Nanobody variants against a RelE/ParE family toxin

The target is a type II toxin-antitoxin system RelE/ParE family toxin from Pseudomonadota.

Target sequence: MSYELVFDPRALKEWRKLGETIKVQLKKKLFEVLKNPKIEANRLREFPNCYKIKLRTSGYRLIYQVQDEKVTVFVIAIGQRDSEKVYKNTQKRIGTY

Starting nanobody, numbered sequentially along the chain: EVQLVESGGGLVQPGGSLRLSCAASGFTVSSYEMSWVRQAPGKGLEWIGRISKSGSTAYNPSLKSLVTISRDNSKNTLYLQMNSLRAEDTATYYCARSGVEGNQLRIIWGQGTTVTVSS

This is the structural model for those sequences.
């Protein structure tokens, strides 16, 4: 039906630390993009085929890469916007792929 | 083999109610987080809500007053109760199992059942 959802192991650790409310909110948005994950308005120009999901109230961001050959939405990093940490982690992790 | 089969869809009048079923085989429903998702014609997927392994529910805020998710572990079946149905609730409804398998959050989908709300 749709793209597979796969986590970088480091992003899975970040996911597991999230409160249940945040997981529910992120899962809602992840489920909603799986059929059509390349939403131009959410594209991150700095990283190849990467997109963001943001939770406006809590400030959480989730960065994923669309891997067309594997039909996969690959979650790279999760974190709160105010530390810039999620973008630094994305840059670091993409360099190791 | 893991399978999810939705049923209970059909034609219903505005203001009506409907209960959808999702029969699971190949696994125990109470061992996984189970979700309901819908797709209206020509639209993207819309997450409805989920029931956790422990039985705790969470819902899409825009739908919370209209829907209830439950399960019957003796029948290995997930339910979606929908009330006060409107034309915009016309969609194909899917149940889904999610869980972490290795480094993946895996999602297994059902085939879907169609609900049409029309006067």
């Amino acid at each position: 039906m749709s793209y597979e959802l796969v986590f970088d192991p480091r992003a899975l650790k970040e996911w597991r630390k999230l409160g249940e409310t945040i997981k529910v909110q992120l899962k809602k948005k992840l489920f909603e993009v799986l059929k059509n994950p390349k939403i131009e308005a959410n594209r991150l120009r700095e990283f190849p085929n990467c997109y963001k999901i943001k939770l406006r109230t809590s400030g959480y961001r989730l960065i994923y890469q669309v891997q067309d050959e594997k039909v996969t939405v690959f979650v790279i990093a999760i974190g709160q916007r105010d530390s810039e940490k999620v973008y630094k982690n994305t840059q670091k992790r993409i360099g190791t792929y | 083999e893991v399978q999810l089969v939705e049923s209970g869809g059909g034609l219903v009048q505005p203001g009506g109610s409907l209960r959808l079923s999702c029969a699971a085989s190949g696994f125990t429903v109470s061992s996984y987080e189970m979700s309901w998702v819908r797709q209206a014609p020509g639209k993207g997927l819309e997450w409805i809500g989920r029931i956790s392994k422990s039985g705790s529910t969470a819902y899409n805020p825009s739908l919370k007053s209209l829907v209830t998710i439950s399960r019957d572990n003796s029948k290995n079946t997930l339910y979606l109760q929908m009330n006060s149905l409107r034309a915009e609730d016309t969609a194909t409804y899917y149940c889904a199992r999610s869980g972490v398998e290795g480094n993946q959050l895996r999602i297994i989908w059902g085939q879907g059942t169609t609900v049409t709300v029309s006067s």

All structures and binding effects described here are computed predictions, and none has been measured.

What happens when the starting nanobody, the first template, takes R50Y/S98A?

Prediction: The pair is damaging. In the template, Arg50 of CDR2 forms a salt bridge with target Glu20, and Ser98 of CDR3 grazes target Lys27. The candidate has no reliable modelled placement. Tyrosine cannot supply the positive charge that Glu20 pairs with, a plausible cause, although the two mutations are not separated here.

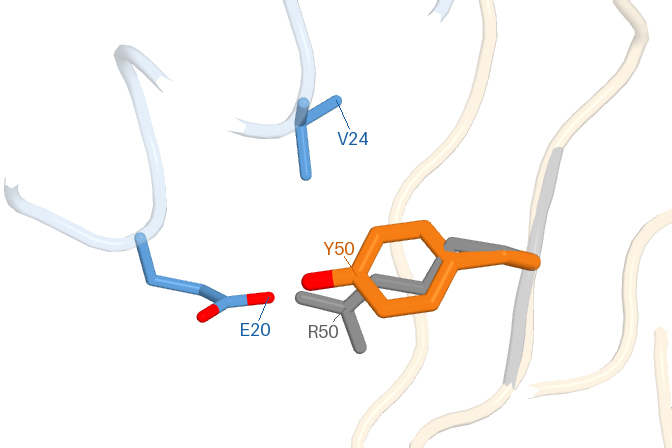
R50Y near target Glu20 and Val24, overlaid on the template's pose, with the old side chain gray, the new one orange and target residues blue. The close-ups each come from a single predicted structure, whose polar contacts are dashed; the discussion ignores those that don't recur across predictions.

How does R50W fare on its own?

Prediction: This candidate is a poorer predicted binder. Tryptophan offers a broad ring but no charge to continue the salt bridge to target Glu20, and the binding arrangement becomes uncertain. Both candidates with an aromatic residue here fall behind, suggesting that the site needs charge more than bulk. Arg50 stays.

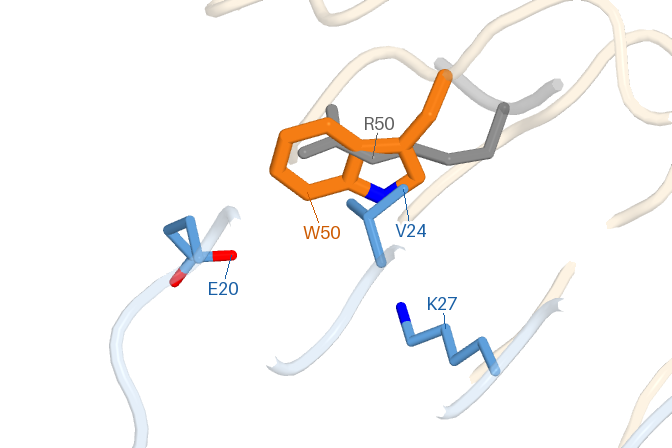
R50W with target Glu20, Val24 and Lys27.

What does shortening an acidic side chain in CDR1 with E33D do?

Prediction: The mutation is tolerated, ranking about level with the template. Binder Glu33 pairs with target Lys27 but also lies near the like charge of target Glu20, whereas Asp33 holds no lasting contact. Giving up an attraction and a repulsion together may even out. The nanobody also shifts: its Leu45 and Tyr94 meet target Phe31 in place of its Val37, and its Trp47 leaves target Val24 and Lys28. The mutation is not kept.

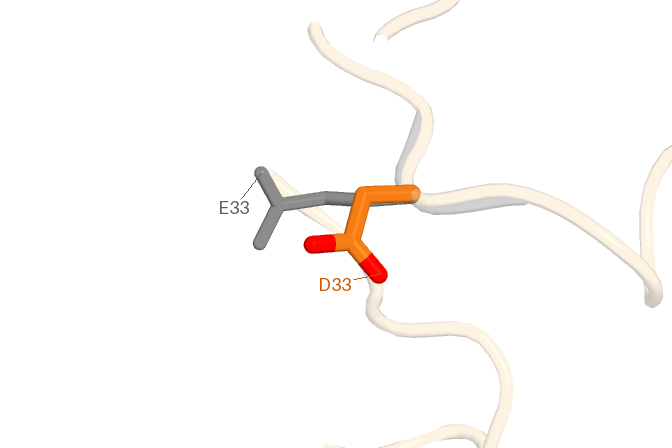
E33D, with the old binder laid onto the new pose and no target residue near enough to draw.

What is the effect of L105I/R106E in CDR3?

Prediction: Predicted affinity is about unchanged. Ile105 keeps the leucine's contact with target Phe7 and adds target Trp15, while the charge reversal at binder position 106 removes a salt bridge to target Glu4. The pose moves, bringing binder Val37 and Leu45 against target Val24 and parting binder Glu33 from target Lys27. The new contacts may offset the lost ones. The template stays as it is.

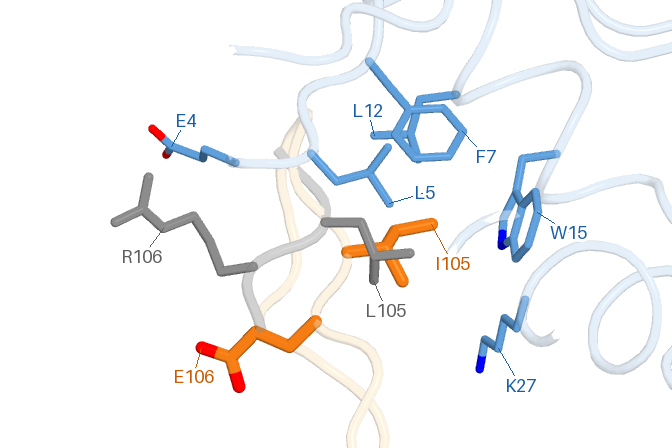
L105I/R106E with target Glu4, Leu5, Phe7, Leu12, Trp15 and Lys27.

What if two CDR3 side chains are trimmed by Q104A/I107V?

Prediction: The candidate comes out behind. In the template, Gln104 rests on target Val6, and Ile107 lies against target Leu5 and Phe31. Smaller side chains probably cover this hydrophobic surface less well, but the candidate yields no dependable structure, and neither mutation can be blamed alone.

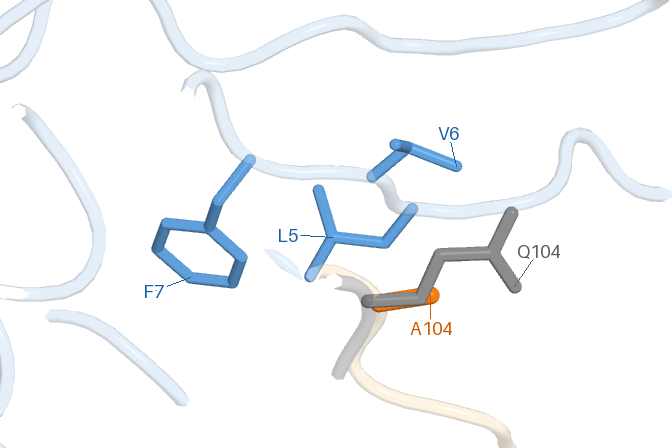
Q104A with target Leu5, Val6 and Phe7.

How does A58D in CDR2 compare with the template?

Prediction: The mutation is advantageous. Asp58 sits against target Val24, as the alanine does, and finds no charged partner, so its own contacts do not explain the gain. Elsewhere, binder Gln39 gains a hydrogen bond to target Lys35, and binder Trp47 and Ser98 settle against target Glu32 and Phe31, respectively. Binder Leu105 loses its contact with target Phe7, as does binder Trp109 with target Phe31. A58D joins the template.

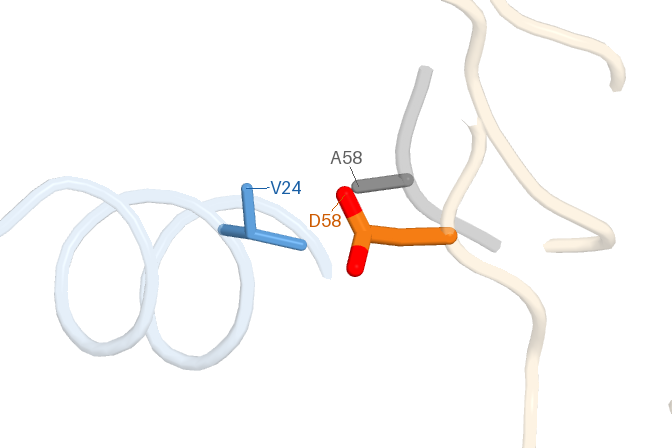
A58D beside target Val24.

What follows from N103M in CDR3?

Prediction: Predicted affinity decreases. Binder Asn103 holds the backbone of target Phe7 through both its main chain and its side chain. Methionine keeps the main-chain hydrogen bond and reaches target Pro9, but loses the side-chain bond, and binder Leu45 leaves target Lys35. The added nonpolar contact apparently does not repay those losses.

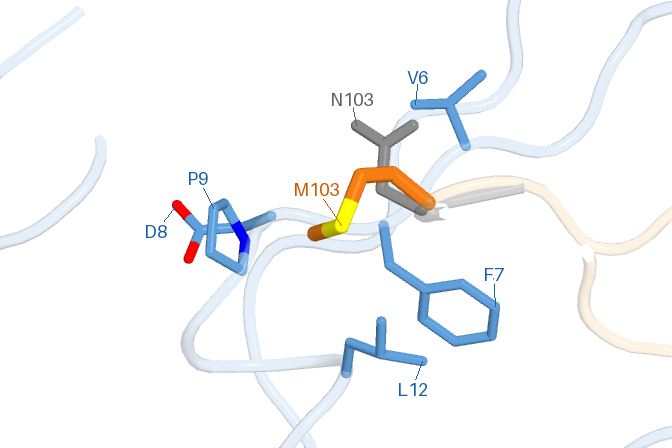
N103M with target Val6, Phe7, Asp8, Pro9 and Leu12.

Does S35D in CDR1 change the picture?

Prediction: The candidate is far inferior by the score. Binder Ser35 only brushes target Phe31, while Asp35 presses against it and forms a salt bridge with target Lys27. Binder Gln104 and Trp109 also gain contacts. However, binder Trp47 loses its hold on target Glu32, and binder Leu105 comes away from Lys27. Burying a charge beside an aromatic ring may cost more than the new salt bridge returns.

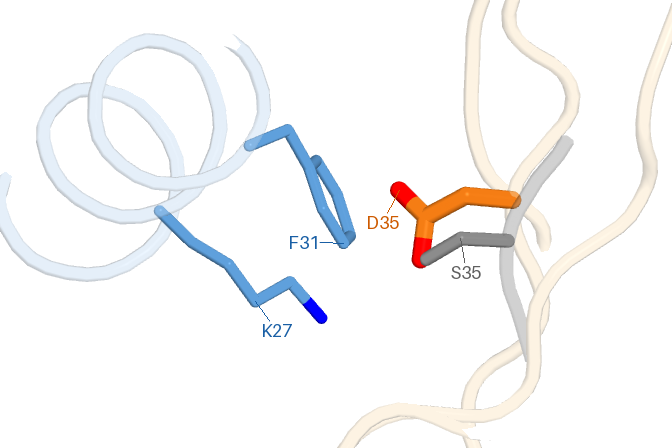
S35D with target Lys27 and Phe31.

What about exchanging an amide for an acid with N103D?

Prediction: The mutation is severely damaging, and no trustworthy complex emerges. Aspartate has nearly the shape of asparagine but lacks its hydrogen-bond donor. If binder Asn103 donates to the backbone carbonyl of target Phe7, a carboxylate would turn that attraction into a repulsion.

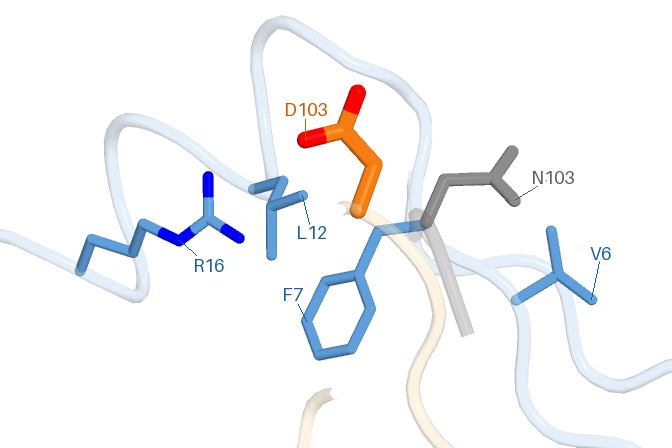
N103D overlaid on the template's pose, with target Val6, Phe7, Leu12 and Arg16.

How does a large ring at the same position, N103W, perform?

Prediction: This is a much poorer predicted binder. The template's hydrogen bonds to target Phe7 give way to an uncertain placement. Tryptophan does carry a donor, but on a bulky ring that probably cannot present it where the small amide does.

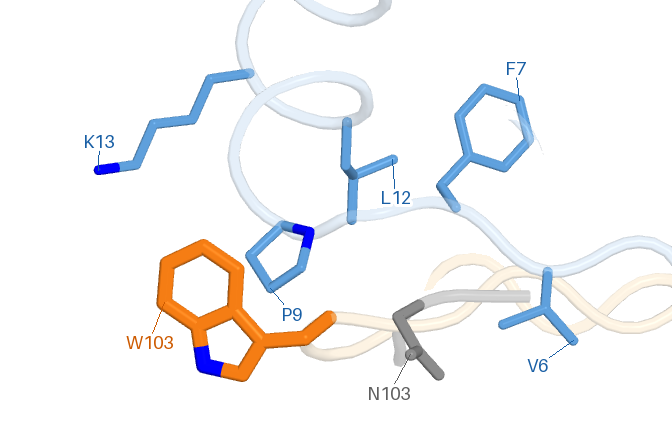
N103W with target Val6, Phe7, Pro9, Leu12 and Lys13.

Where does E33Y/N103I, spanning CDR1 and CDR3, rank?

Prediction: It comes out far behind, without a settled binding mode. Tyr33 cannot form the binder's salt bridge to target Lys27, and the Ile103 side chain cannot hydrogen-bond to target Phe7. The single mutations at position 103 suggest that N103I could account for much of the drop, though the share of E33Y is unknown.

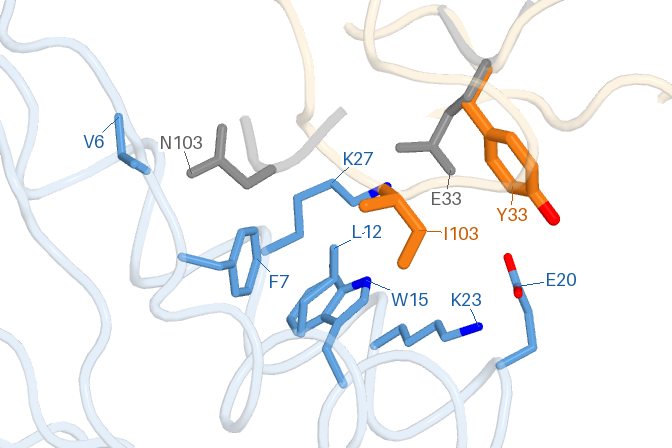
E33Y/N103I overlaid on the template's pose, with target residues including Phe7, Glu20 and Lys27.

What comes of placing two aromatic residues in CDR3 with G102W/L105Y?

Prediction: Predicted affinity decreases sharply. Binder Gly102 lies just within reach of target Leu12 and Arg16. Binder Leu105 shares a backbone hydrogen bond with target Leu5 and nestles against that residue and target Lys27. The candidate cannot be placed with confidence; either ring, or both, may crowd a loop that runs close to the target.

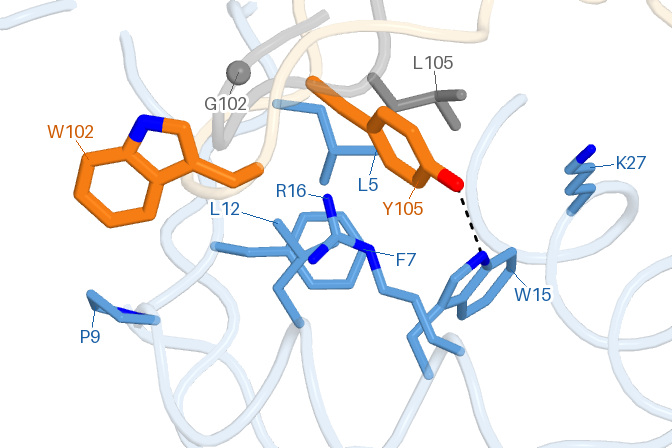
G102W/L105Y with target residues including Leu5, Leu12, Arg16 and Lys27.

How does the template respond to S35G/S98P?

Prediction: The pair is strongly damaging. Both binder serines lie by target Phe31, Ser35 loosely and Ser98 more closely, and the candidate's own contacts are unresolved. Glycine loosens a backbone, while proline restricts it and removes an amide hydrogen, so either could distort the base of the loops.

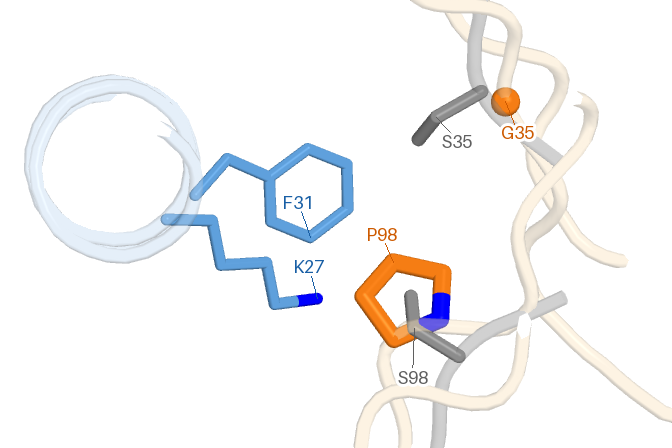
S35G/S98P with target Lys27 and Phe31.

What does L105I do without a partner mutation?

Prediction: The candidate is far inferior by the score and has no convincing pose. Isoleucine branches next to the main chain, which might disturb the backbone bond from binder Leu105 to target Leu5 and its fit against target Lys27. The same mutation is tolerated alongside R106E on the starting template, where the pose shifts, so its cost seems to depend on context.

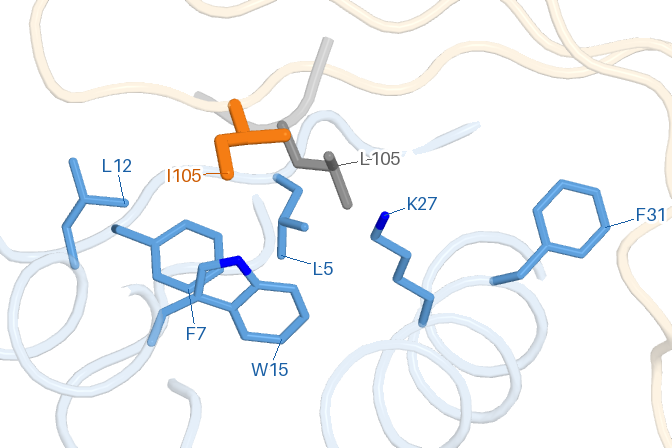
L105I with target Leu5, Phe7, Leu12, Trp15, Lys27 and Phe31.

And what of Q104V, one position earlier?

Prediction: Predicted affinity increases. Binder Gln104 lies on target Val6, whereas Val104 leans on target Glu4, and binder Ser98 loses its contact with target Phe31. These changes alone do not explain the gain. Valine favors an extended backbone, which may suit a residue whose two neighbors both hydrogen-bond to a target strand. The template now carries A58D/Q104V.

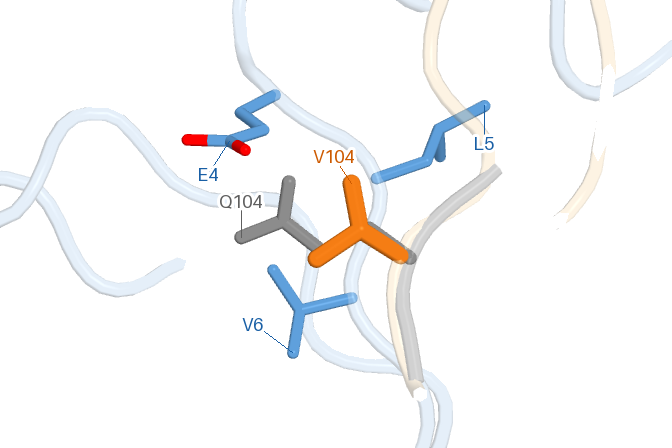
Q104V with target Glu4, Leu5 and Val6.

How does N103Y fare on this template?

Prediction: The candidate falls far behind, and its position on the target is unclear. In this template's model, Asn103 shows only the main-chain bond to target Phe7, yet replacing it is still costly. Its compact shape or backbone preferences may therefore matter as well as its side-chain bonding.

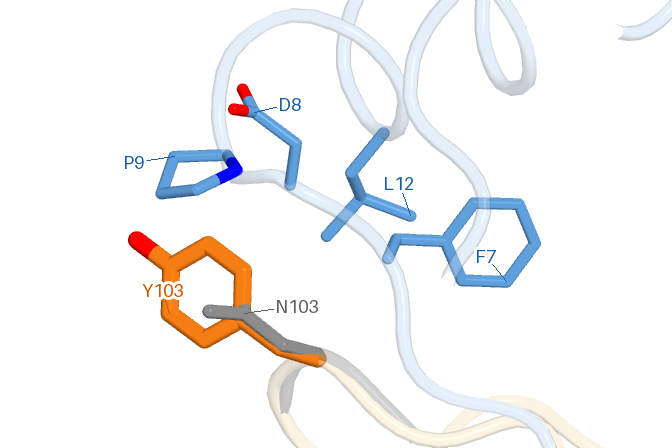
N103Y with target Phe7, Asp8, Pro9 and Leu12.

What results from G99S/V100E in CDR3?

Prediction: This candidate is a better predicted binder. Binder Val100 only skims target Leu12 and Trp15. The longer Glu100 lies along Trp15, hydrogen-bonds to it and forms a salt bridge with target Lys23, while binder Val37 loses contact with target Phe31. Position 99 makes no steady contact as glycine or serine. The glutamate is the likelier contributor, though Ser99 could help shape the loop. Both mutations enter the template.

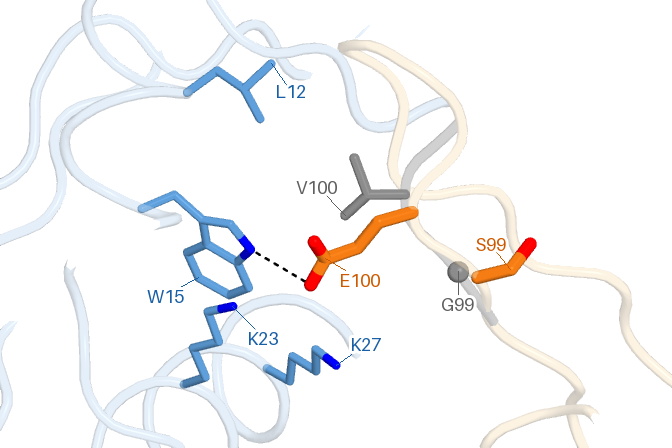
G99S/V100E with target Leu12, Trp15, Lys23 and Lys27.

What if N103G removes the side chain at position 103?

Prediction: Predicted affinity decreases greatly. The template's Asn103 bonds to target Phe7 through both main chain and side chain, and the glycine candidate has no well-defined placement. Since glycine adds no bulk, crowding cannot be the whole story at this position. The asparagine itself appears to hold the loop against the target strand.

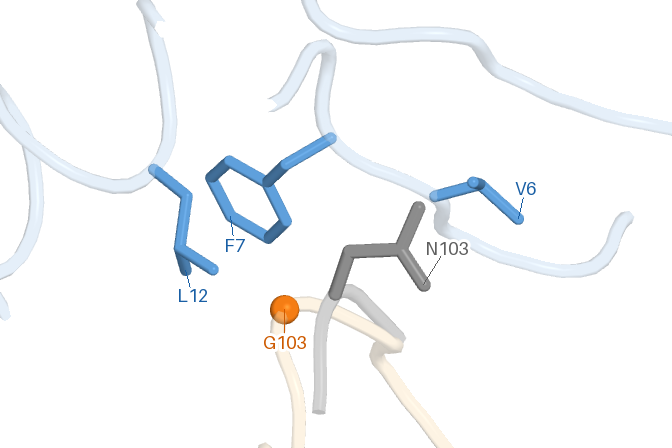
N103G overlaid on the template's pose, with target Val6, Phe7 and Leu12.

The best design overall carries A58D/G99S/V100E/Q104V. It is a far better predicted binder than the start, and its interface is modelled with confidence.

Its sequence: EVQLVESGGGLVQPGGSLRLSCAASGFTVSSYEMSWVRQAPGKGLEWIGRISKSGSTDYNPSLKSLVTISRDNSKNTLYLQMNSLRAEDTATYYCARSSEEGNVLRIIWGQGTTVTVSS

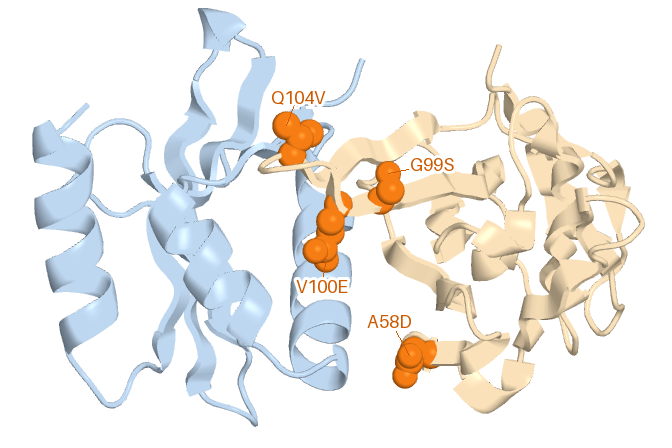
The whole final complex, with the target pale blue, the binder pale orange and side chains that differ from the start as orange spheres.

The predictions favor a binder whose CDR3 runs along the target strand from Glu4 to Phe7, with backbone hydrogen bonds from binder positions 103 and 105. Asparagine at 103 is the clearest preference, since every replacement tried falls behind. Valine is favored over glutamine at 104, and leucine suits 105 in this pose.

Around that strand, the predictions favor complementary charges: binder Arg50 for target Glu20, and binder Glu100, tested only with Ser99, for target Lys23 and Trp15. Binder Glu33 and Arg106 pair with target Lys27 and Glu4, although candidates lacking these bridges can rank level in shifted poses. Aspartate is preferred to alanine at binder position 58, for no evident local reason.

The target's helical face, from Val24 to Glu32, is covered in the model largely by nonpolar and aromatic side chains: binder Leu45, Trp47, Ile107 and Trp109. None of these is tested alone. The predictions argue against an aromatic residue at binder position 50 and an aspartate at 35, beside target Phe31. On the evidence of paired mutations, they also disfavor large rings at 102 and 105, trimming 104 and 107 together, and glycine at 35 with proline at 98.